Client: The target is a DUF429 domain-containing protein from a Saprospirales bacterium, or possibly one domain of it: MECLWGIDFGARRSGKTAVAIAIEGKVHFHQVEKGIDTDAWIENLMEKHPPTVVAIDAPLSLPAGWCGGIGDLFYRQCDEELKAMSPLFLGGLTGRAVKFSRKARVAGIDIIEAYPKGVVAKLLNCEYPEVGEDLSPLMKLLPEGTDLQLTAQPANEHQLDALICLVTAFRFAAEEAMTFGKYGEGLIYL

My starting nanobody is: QVQLQESGGGLVQAGGSLRLSCAASGRTSSLSIVGWFRQAPGKEREFVTAIVLSDGFANYADSVKGRFTISRDNAKNTAYLQMNSLKPEDTAVYYCAGVEFDPDGRRLKNLYWGQGTQVTVSS

In silico complex, binder last:
Amino acid sequence: MECLWGIDFGARRSGKTAVAIAIEGKVHFHQVEKGIDTDAWIENLMEKHPPTVVAIDAPLSLPAGWCGGIGDLFYRQCDEELKAMSPLFLGGLTGRAVKFSRKARVAGIDIIEAYPKGVVAKLLNCEYPEVGEDLSPLMKLLPEGTDLQLTAQPANEHQLDALICLVTAFRFAAEEAMTFGKYGEGLIYL
Amino acid sequence: QVQLQESGGGLVQAGGSLRLSCAASGRTSSLSIVGWFRQAPGKEREFVTAIVLSDGFANYADSVKGRFTISRDNAKNTAYLQMNSLKPEDTAVYYCAGVEFDPDGRRLKNLYWGQGTQVTVSS
């Protein structure tokens, strides 16, 4: 694994999307400027740093009942297990994330749904970290033998959430990530 | 509280079209989603389509994709269901549903239903 990404996925032009990229054992943070089309910006960034694994904080599927199947109309099993927002509450952000994930899979990228709040609640069992806090507890969640150095501290909450997603990407690549939900409806990885 | 009124149902020949309306009144700013469900005699109510009011994101049941289109007019607090290429199996009572989430989106606060409008598609 040479290049892994964590994404905190925000509204299209809000400037709230951040990407944490691990290359050659070093983490670099990237953040879109307000007013810039996030989706085009991500595609350009991928051309420069093509990932093998992407962990993204956004729903990559809809509830089974909403799709005409058997199940709840508003919540996936993974959402209920982790007390996450309904994908429908997030509206068009979910639609953009699903579209992005399809493109990534066609390009041979392993893209997974991450959930930073779940990592904190289930794996760290602590209050949500703030910008500037010691990140050693988070970094200890990395697979054994992973040597990863931050080139800078997260500058804001979005970069922090992107870093937490990146930790999930490493755990997924090492087959250590926890999974929530049911196959076929969509899974959240921690 | 929110009240929903459906209109536009009726009898139509197979292959024809109908347009349903769902007018919302009351605390309409609390709604996040408006959708359509239908119930044929002796069957369970099933999902047809829905639209997120804030950004227009919509989803459709497979049985209606390409034939039905949901839209909304937020200024009129009204959602529309354009039904084209109607088939006898589309015959049902069509219900409008309004969805209200808690402010953080982690719990459903309310689910509102209209009284229904009959759609009958003759062969």
């Amino acid at each position: 694994m040479e290049c892994l990404w964590g994404i905190d996925f925000g509204a299209r032009r809000s400037g709230k999307t951040a990407v944490a990229i691990a290359i050659e054992g070093k983490v670099h943070f990237h953040q879109v400027e307000k007013g810039i089309d996030t989706d085009a910006w991500i595609e350009n960034l991928m051309e420069k740093h093509p990932p093998t694994v992407v962990a993204i904080d956004a729903p990559l599927s809809l509830p089974a009942g909403w799709c005409g199947g058997i199940g709840d109309l508003f919540y996936r099993q993974c959402d209920e297990e982790l007390k996450a927002m309904s994908p429908l509450f997030l509206g068009g952000l979910t639609g953009r994330a699903v579209k992005f994930s399809r493109k990534a899979r066609v390009a041979g990228i392993d893209i997974i749904e991450a959930y930073p709040k779940g990592v904190v609640a289930k794996l760290l069992n602590c209050e949500y970290p703030e910008v500037g806090e010691d990140l050693s507890p988070l970094m200890k969640l990395l697979p054994e033998g992973t040597d990863l150095q931050l080139t800078a501290q997260p500058a804001n909450e979005h970069q922090l959430d992107a870093l937490i997603c990146l930790v999930t990407a490493f755990r997924f690549a090492a087959e250590e990530a926890m999974t929530f939900g049911k196959y076929g409806e969509g899974l959240i990885y921690l | 509280q929110v009240q929903l009124q459906e209109s536009g149902g009726g009898l139509v020949q197979a292959g024809g079209s109908l347009r349903l309306s769902c007018a919302a009144s009351g605390r309409t700013s609390s709604l996040s989603i408006v959708g359509w469900f239908r119930q044929a005699p002796g069957k369970e109510r099933e999902f047809v389509t829905a639209i997120v009011l804030s950004d227009g994101f919509a989803n459709y049941a497979d049985s209606v994709k390409g034939r039905f289109t949901i839209s909304r007019d937020n200024a009129k607090n009204t959602a529309y269901l354009q039904m084209n290429s109607l088939k006898p199996e589309d015959t049902a009572v069509y219900y409008c549903a309004g969805v209200e989430f808690d402010p953080d989106g982690r719990r459903l606060k309310n689910l509102y239903w209209g009284q229904g409008t009959q759609v009958t598609v003759s062969s």

Where does it sit?

Consultant: On a largely hydrophobic patch of helices and loops. Numbering each chain sequentially, the nanobody's CDR2 covers target Trp66, Gly91 and Gly92, while CDR3 lies across target Phe74, Tyr75 and the stretch from Lys83 to Phe89. All structures and binding effects here are computed, with none measured. Each candidate is compared with the template, the best design so far.

Client: What does I33L/F101R/G105H do?

Consultant: It is expected to hurt badly, and no reliable pose emerges. In the template, binder Phe101 nestles among target Phe74, Tyr75, Ser86, Leu88 and Phe89. A charged arginine probably suits that greasy spot poorly, although the other substitutions may contribute.

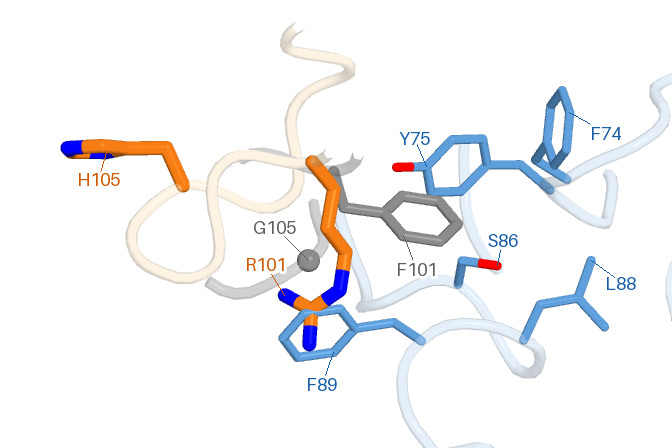
F101R and G105H overlaid on the template's pose near target Phe74, Tyr75 and Phe89, with old side chains gray, new ones orange and target residues blue. Only one of the repeated predictions is pictured each time, with dashes for its possible hydrogen bonds; a bond that most other predictions lack is treated as absent in the text.

Client: And A50R/D55N/F101R?

Consultant: This too is expected to hurt greatly, leaving the placement uncertain. Besides replacing binder Phe101, it puts a long, charged side chain where little Ala50 meets target Trp66, and alters Asp55, which hydrogen-bonds to the backbone of target Gly92. Their effects can't be separated.

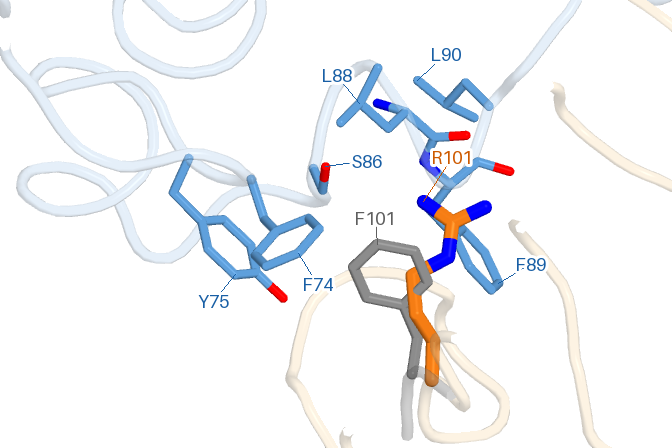
F101R overlaid on the template's pose among target Phe74, Tyr75, Leu88 and Phe89.

Client: How about S54R/D104E/L108I/L111Y?

Consultant: That is expected to help, and it becomes the template. Where binder Ser54 made no lasting contact, arginine reaches the backbone of target Phe89 and Leu90 with hydrogen bonds. Binder Ile108 rests on target Phe74 and Tyr75 but gives up the leucine's backbone hydrogen bond, Tyr111 stays on target Phe74, and Glu104 remains peripheral. The credit belongs to the set.

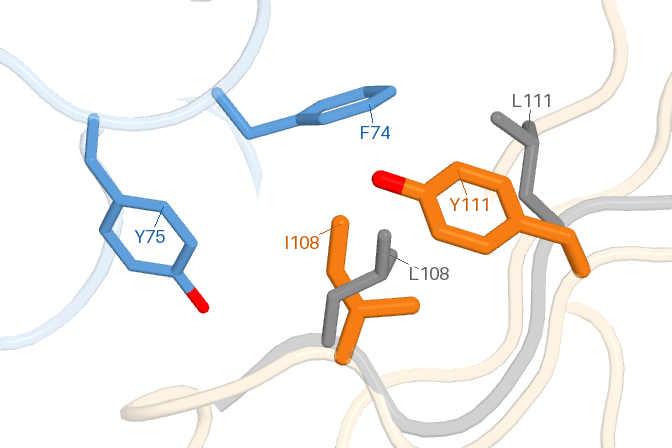
L108I and L111Y beside target Phe74 and Tyr75.

Client: What about I33Y/V99T/F101R/R106Y?

Consultant: It is expected to hurt severely, with no dependable pose. Binder Ile33, Val99 and Phe101 all meet target Phe74, and each becomes more polar, plausibly spoiling the hydrophobic fit. Binder Arg106, which hydrogen-bonds to target Lys83 and Tyr115, is replaced as well.

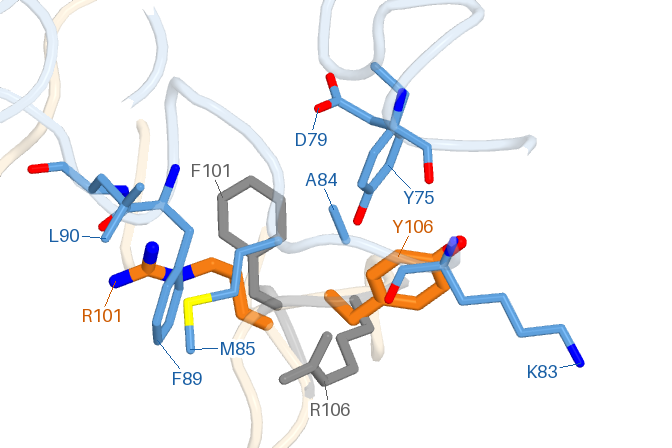
R106Y and F101R overlaid on the template's pose near target Tyr75, Lys83, Met85 and Phe89.

Client: And I33W/P103A/R106S/Y111W?

Consultant: The candidate is expected to hurt. Both tryptophans keep their predecessors' partners, and binder position 103 still only grazes target Phe89. The clearest loss is at binder position 106, where serine seems too short for arginine's hydrogen bonds and packing on target Met85, though that substitution isn't isolated.

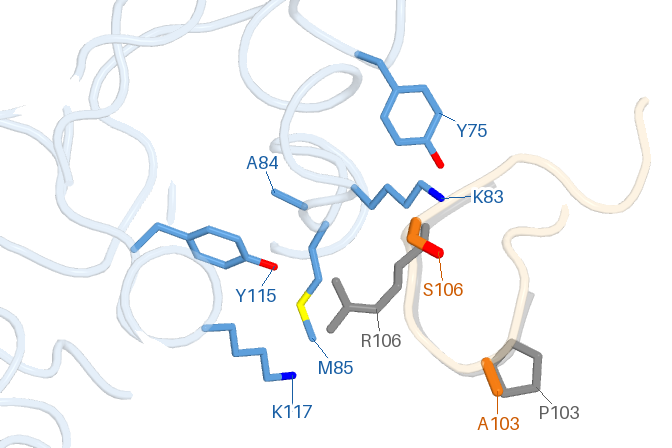
R106S and P103A near target Tyr75, Lys83, Met85 and Tyr115.

Client: What does N59G do alone?

Consultant: It is expected to help greatly, giving a new template. Binder Asn59 lay against target Trp66 and hydrogen-bonded to its backbone, whereas glycine hardly reaches it. However, binder Phe57 now settles against Trp66. Removing the side chain may allow aromatic packing worth more than the hydrogen bond.

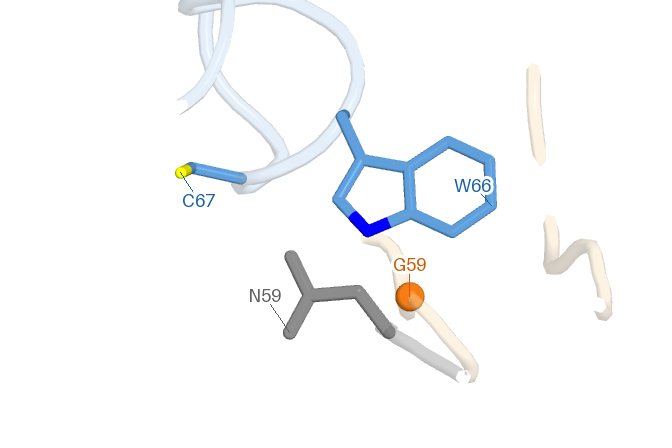
N59G beside target Trp66 and Cys67.

Client: And F101I?

Consultant: This is expected to hurt a great deal. Binder Phe101 spanned target Phe74, Ser86, Leu88 and Phe89, while isoleucine retains only Phe89. Binder Ile33 and Phe57 also leave target Trp66. Hydrophobicity alone seems insufficient here, and the broad, flat ring probably matters.

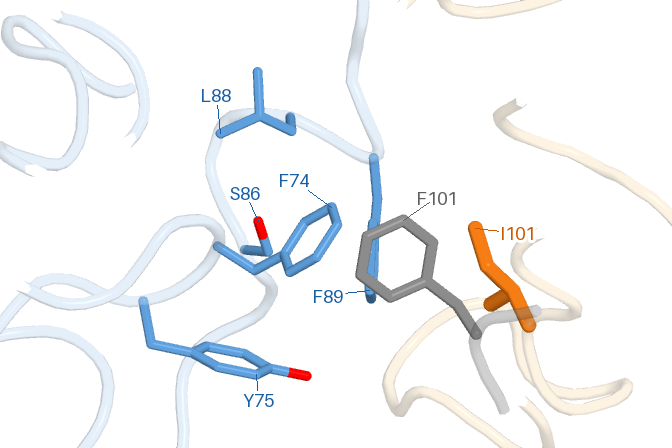
F101I among target Phe74, Tyr75, Ser86, Leu88 and Phe89.

Client: What about G105K?

Consultant: It is expected to make little difference, so the template stays. The lysine finds no stable partner, and binder Gly105's backbone hydrogen bonds to target Tyr75 and Ser86 disappear. New packing nearby, including binder Pro103 on target Phe89, may compensate.

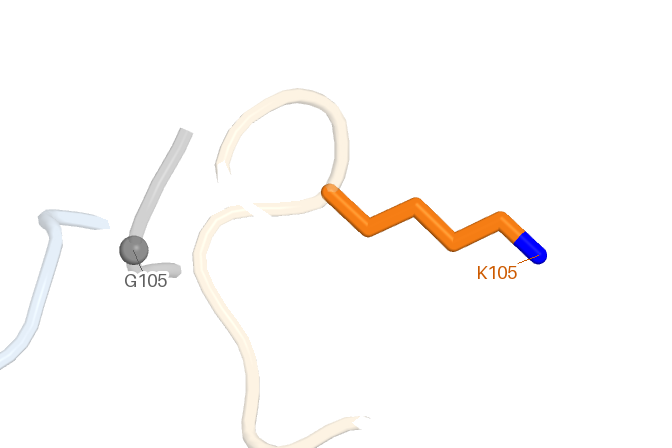
G105K with the old binder overlaid on the new pose and no target residue close enough to draw.

Client: How does I51V/R107L/Y111G fare?

Consultant: It is expected to help, and all three substitutions enter the template. Binder Leu107 keeps the arginine's backbone hydrogen bond to target Tyr75 and adds packing against Phe74 and Tyr75, aromatic rings that suit a nonpolar neighbor. Binder positions 51 and 111 had only glancing contacts, so Leu107 is a plausible but unproven source of the gain.

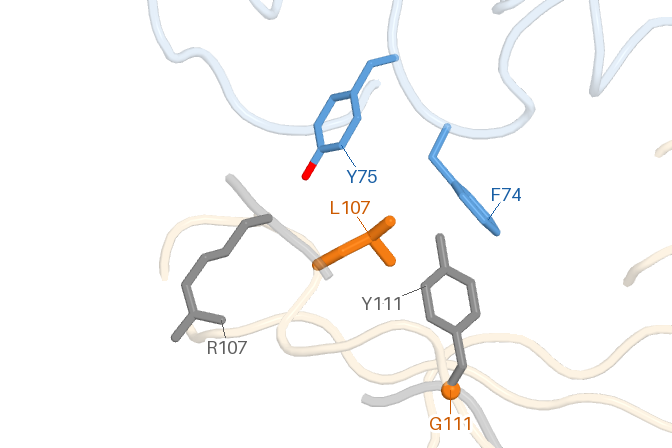
R107L and Y111G near target Phe74 and Tyr75.

Client: And V52I/A58T/L107R?

Consultant: That combination is expected to hurt sharply. Arginine at binder position 107 gives up the leucine's packing. Binder Ile52 meets target Leu88 instead of Trp66, while Phe57 loses target Leu88, suggesting that the extra bulk shifts CDR2. Binder position 58 remains marginal.

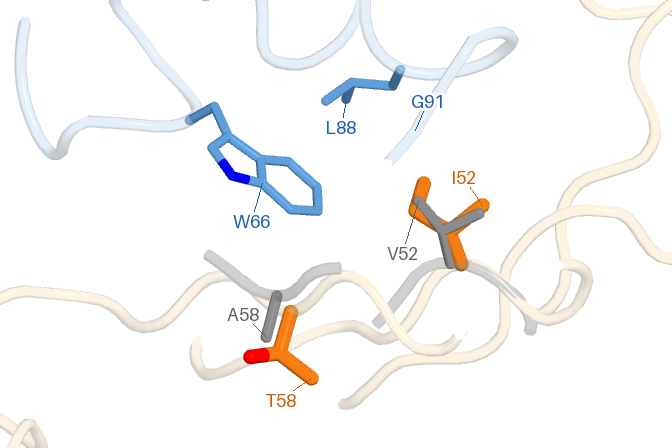
V52I and A58T near target Trp66, Leu88 and Gly91.

Client: What about E104I?

Consultant: It is expected to hurt considerably. Either side chain merely brushes the target around Met85, so direct contacts don't explain this. Binder Phe101 loses target Leu88, and Arg106 loses target Tyr75 and Ala84, hinting that the branched, nonpolar residue disturbs CDR3's shape.

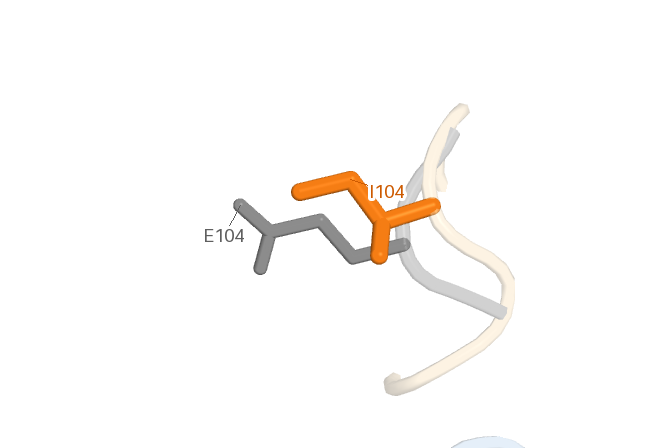
E104I, with no target residue close enough to draw.

Client: And V52G/F57P/L107I?

Consultant: This is expected to hurt heavily, and the pose becomes unreliable. Binder Val52 and Phe57 together cover target Trp66 and Gly91, with Phe57 extending to Leu62, Leu88, Gly92 and Gly95. Glycine and proline probably can't fill that space, while the role of binder Ile107 is unclear.

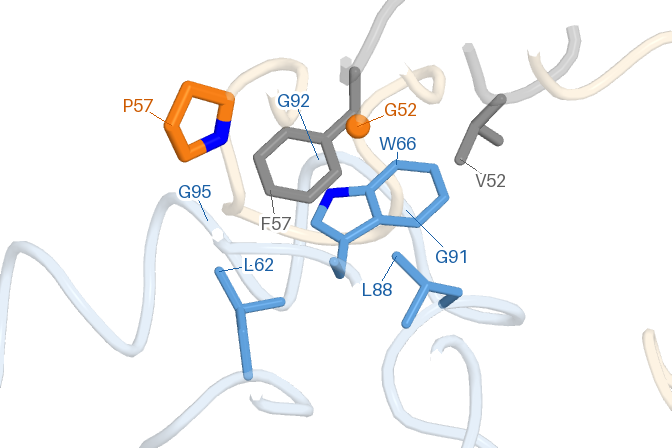
F57P and V52G overlaid on the template's pose near target Leu62, Trp66, Leu88 and Gly91.

Client: What does F57W do?

Consultant: The substitution is expected to hurt. Tryptophan keeps all the phenylalanine's partners and adds target Thr94, but binder Ile33 loses target Trp66. The larger ring may nudge neighboring packing out of place.

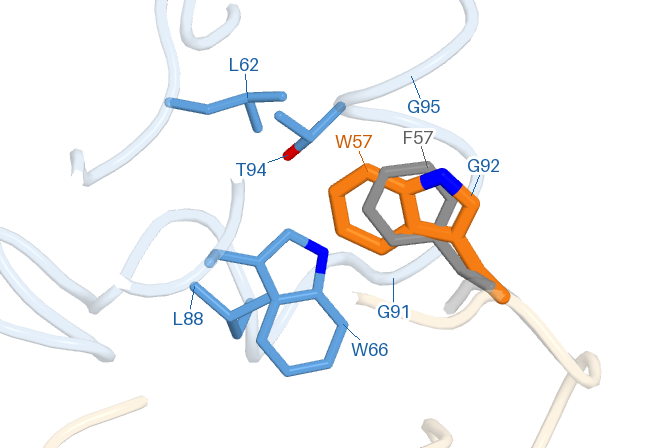
F57W against target Leu62, Trp66, Leu88, Gly91 and Thr94.

Client: How about V52W/D55L/G105V/R106V?

Consultant: It is expected to hurt badly, yielding no trustworthy pose. Tryptophan may crowd the space binder Val52 occupies by target Trp66. Leucine and valine also lack the polar groups with which binder Asp55 and Arg106 bond to the backbone at target Gly92 and Ala84. No single cause is established.

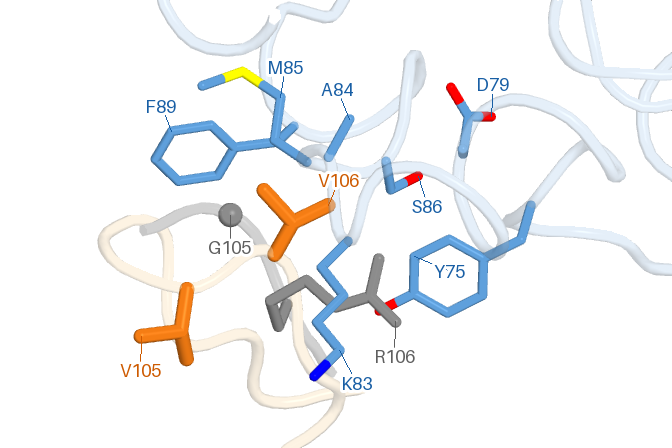
R106V and G105V overlaid on the template's pose near target Tyr75, Ala84, Met85 and Ser86.

Client: And V52I/G59N/L107R?

Consultant: This candidate is expected to hurt markedly. Binder Asn59 regains its hydrogen bond to target Trp66, but Ile52 and Phe57 both lose that ring, and Arg107 no longer packs on target Phe74 and Tyr75. The restored bond apparently can't make up for the lost packing.

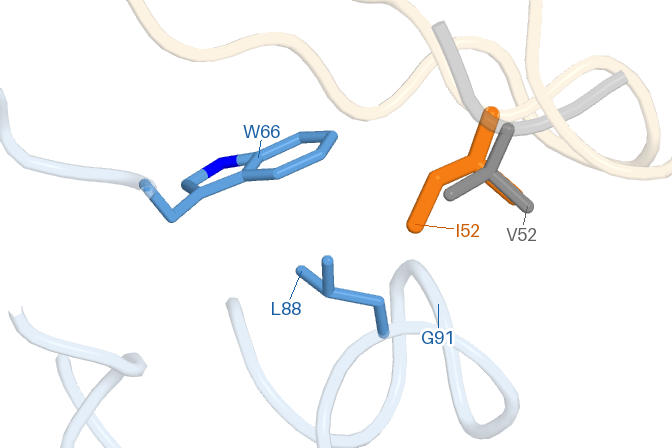
V52I beside target Trp66, Leu88 and Gly91.

Client: What about V51I/V52I/G59N/L107R?

Consultant: It is expected to hurt greatly, with no clear placement. It repeats the previous substitutions and restores binder Ile51. That position only skims target Trp66 in the template, so its contacts don't explain the uncertain pose.

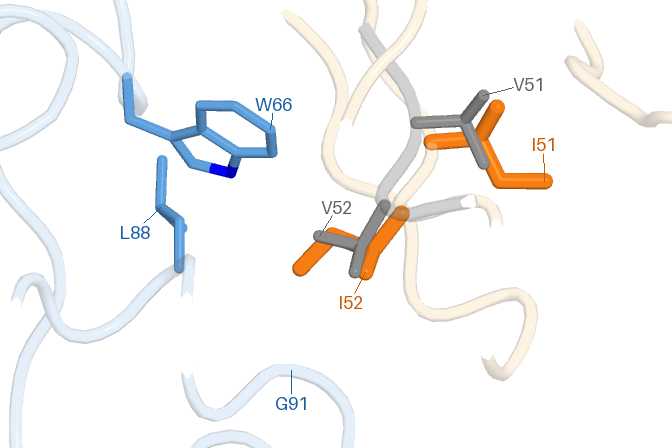
V52I and V51I overlaid on the template's pose near target Trp66, Leu88 and Gly91.

Client: And S32N?

Consultant: Binding is expected to stay about the same, and the template is kept. Neither residue at binder position 32 engages the target consistently. Binder Arg54 recovers a hydrogen bond to the backbone of target Leu90, without evident benefit.

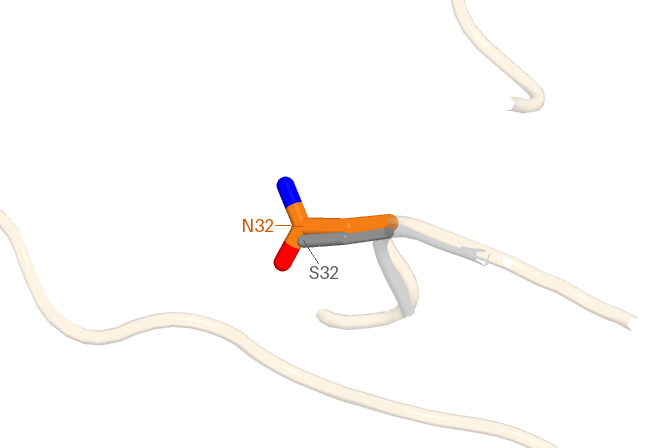
S32N, with no target residue close enough to draw.

Client: How does I33A/V52I/F101W/D102E fare?

Consultant: It is expected to hurt severely, and no convincing pose forms. Alanine shortens binder Ile33, which bridges target Trp66, Phe74 and Leu88, while binder positions 52 and 101 grow and 102 is peripheral. A cavity combined with crowding is one possible explanation.

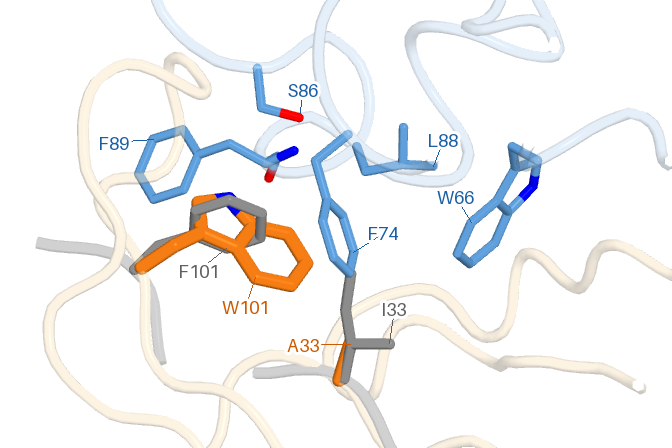
F101W and I33A overlaid on the template's pose among target Trp66, Phe74, Leu88 and Phe89.

Client: Which design comes out best overall?

Consultant: The template carrying I51V/S54R/N59G/D104E/R107L/L108I/L111G. It has a confidently modelled interface and is predicted to bind far better than the start. Its sequence is: QVQLQESGGGLVQAGGSLRLSCAASGRTSSLSIVGWFRQAPGKEREFVTAVVLRDGFAGYADSVKGRFTISRDNAKNTAYLQMNSLKPEDTAVYYCAGVEFDPEGRLIKNGYWGQGTQVTVSS

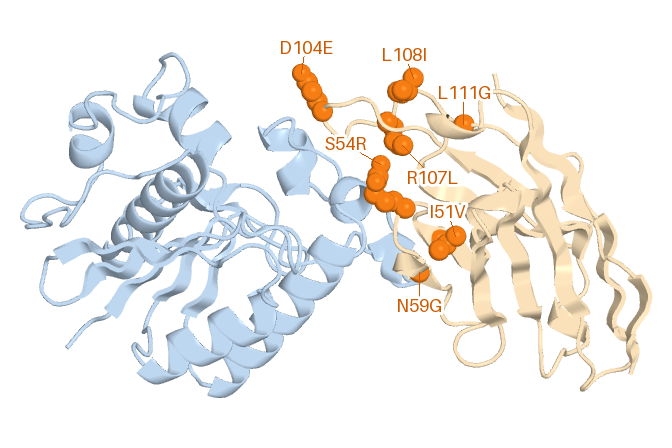
The final complex, with the target pale blue, the binder pale orange and side chains that differ from the start as orange spheres.

Client: So what does this target want?

Consultant: The predictions favor closely fitted nonpolar side chains against target Trp66, Phe74, Tyr75, Leu88 and Phe89. On the binder, that means phenylalanine at 57 and 101, with glycine at 59 apparently making room. Binder Ile33, Val52 and Leu107 look useful too, though that evidence comes from combined substitutions. Around this core, binder Asp55 and Arg106 offer polar groups to the target's backbone, while positions 32 and 105 tolerate the changes tried.

The predictions argue against isoleucine at binder positions 101 or 104, tryptophan at 57 and asparagine at 59. Every candidate with arginine at 101 or a replacement for Val52 also fares poorly, always alongside other changes. Overall, they favor a snug fit over extra bulk or an additional hydrogen bond.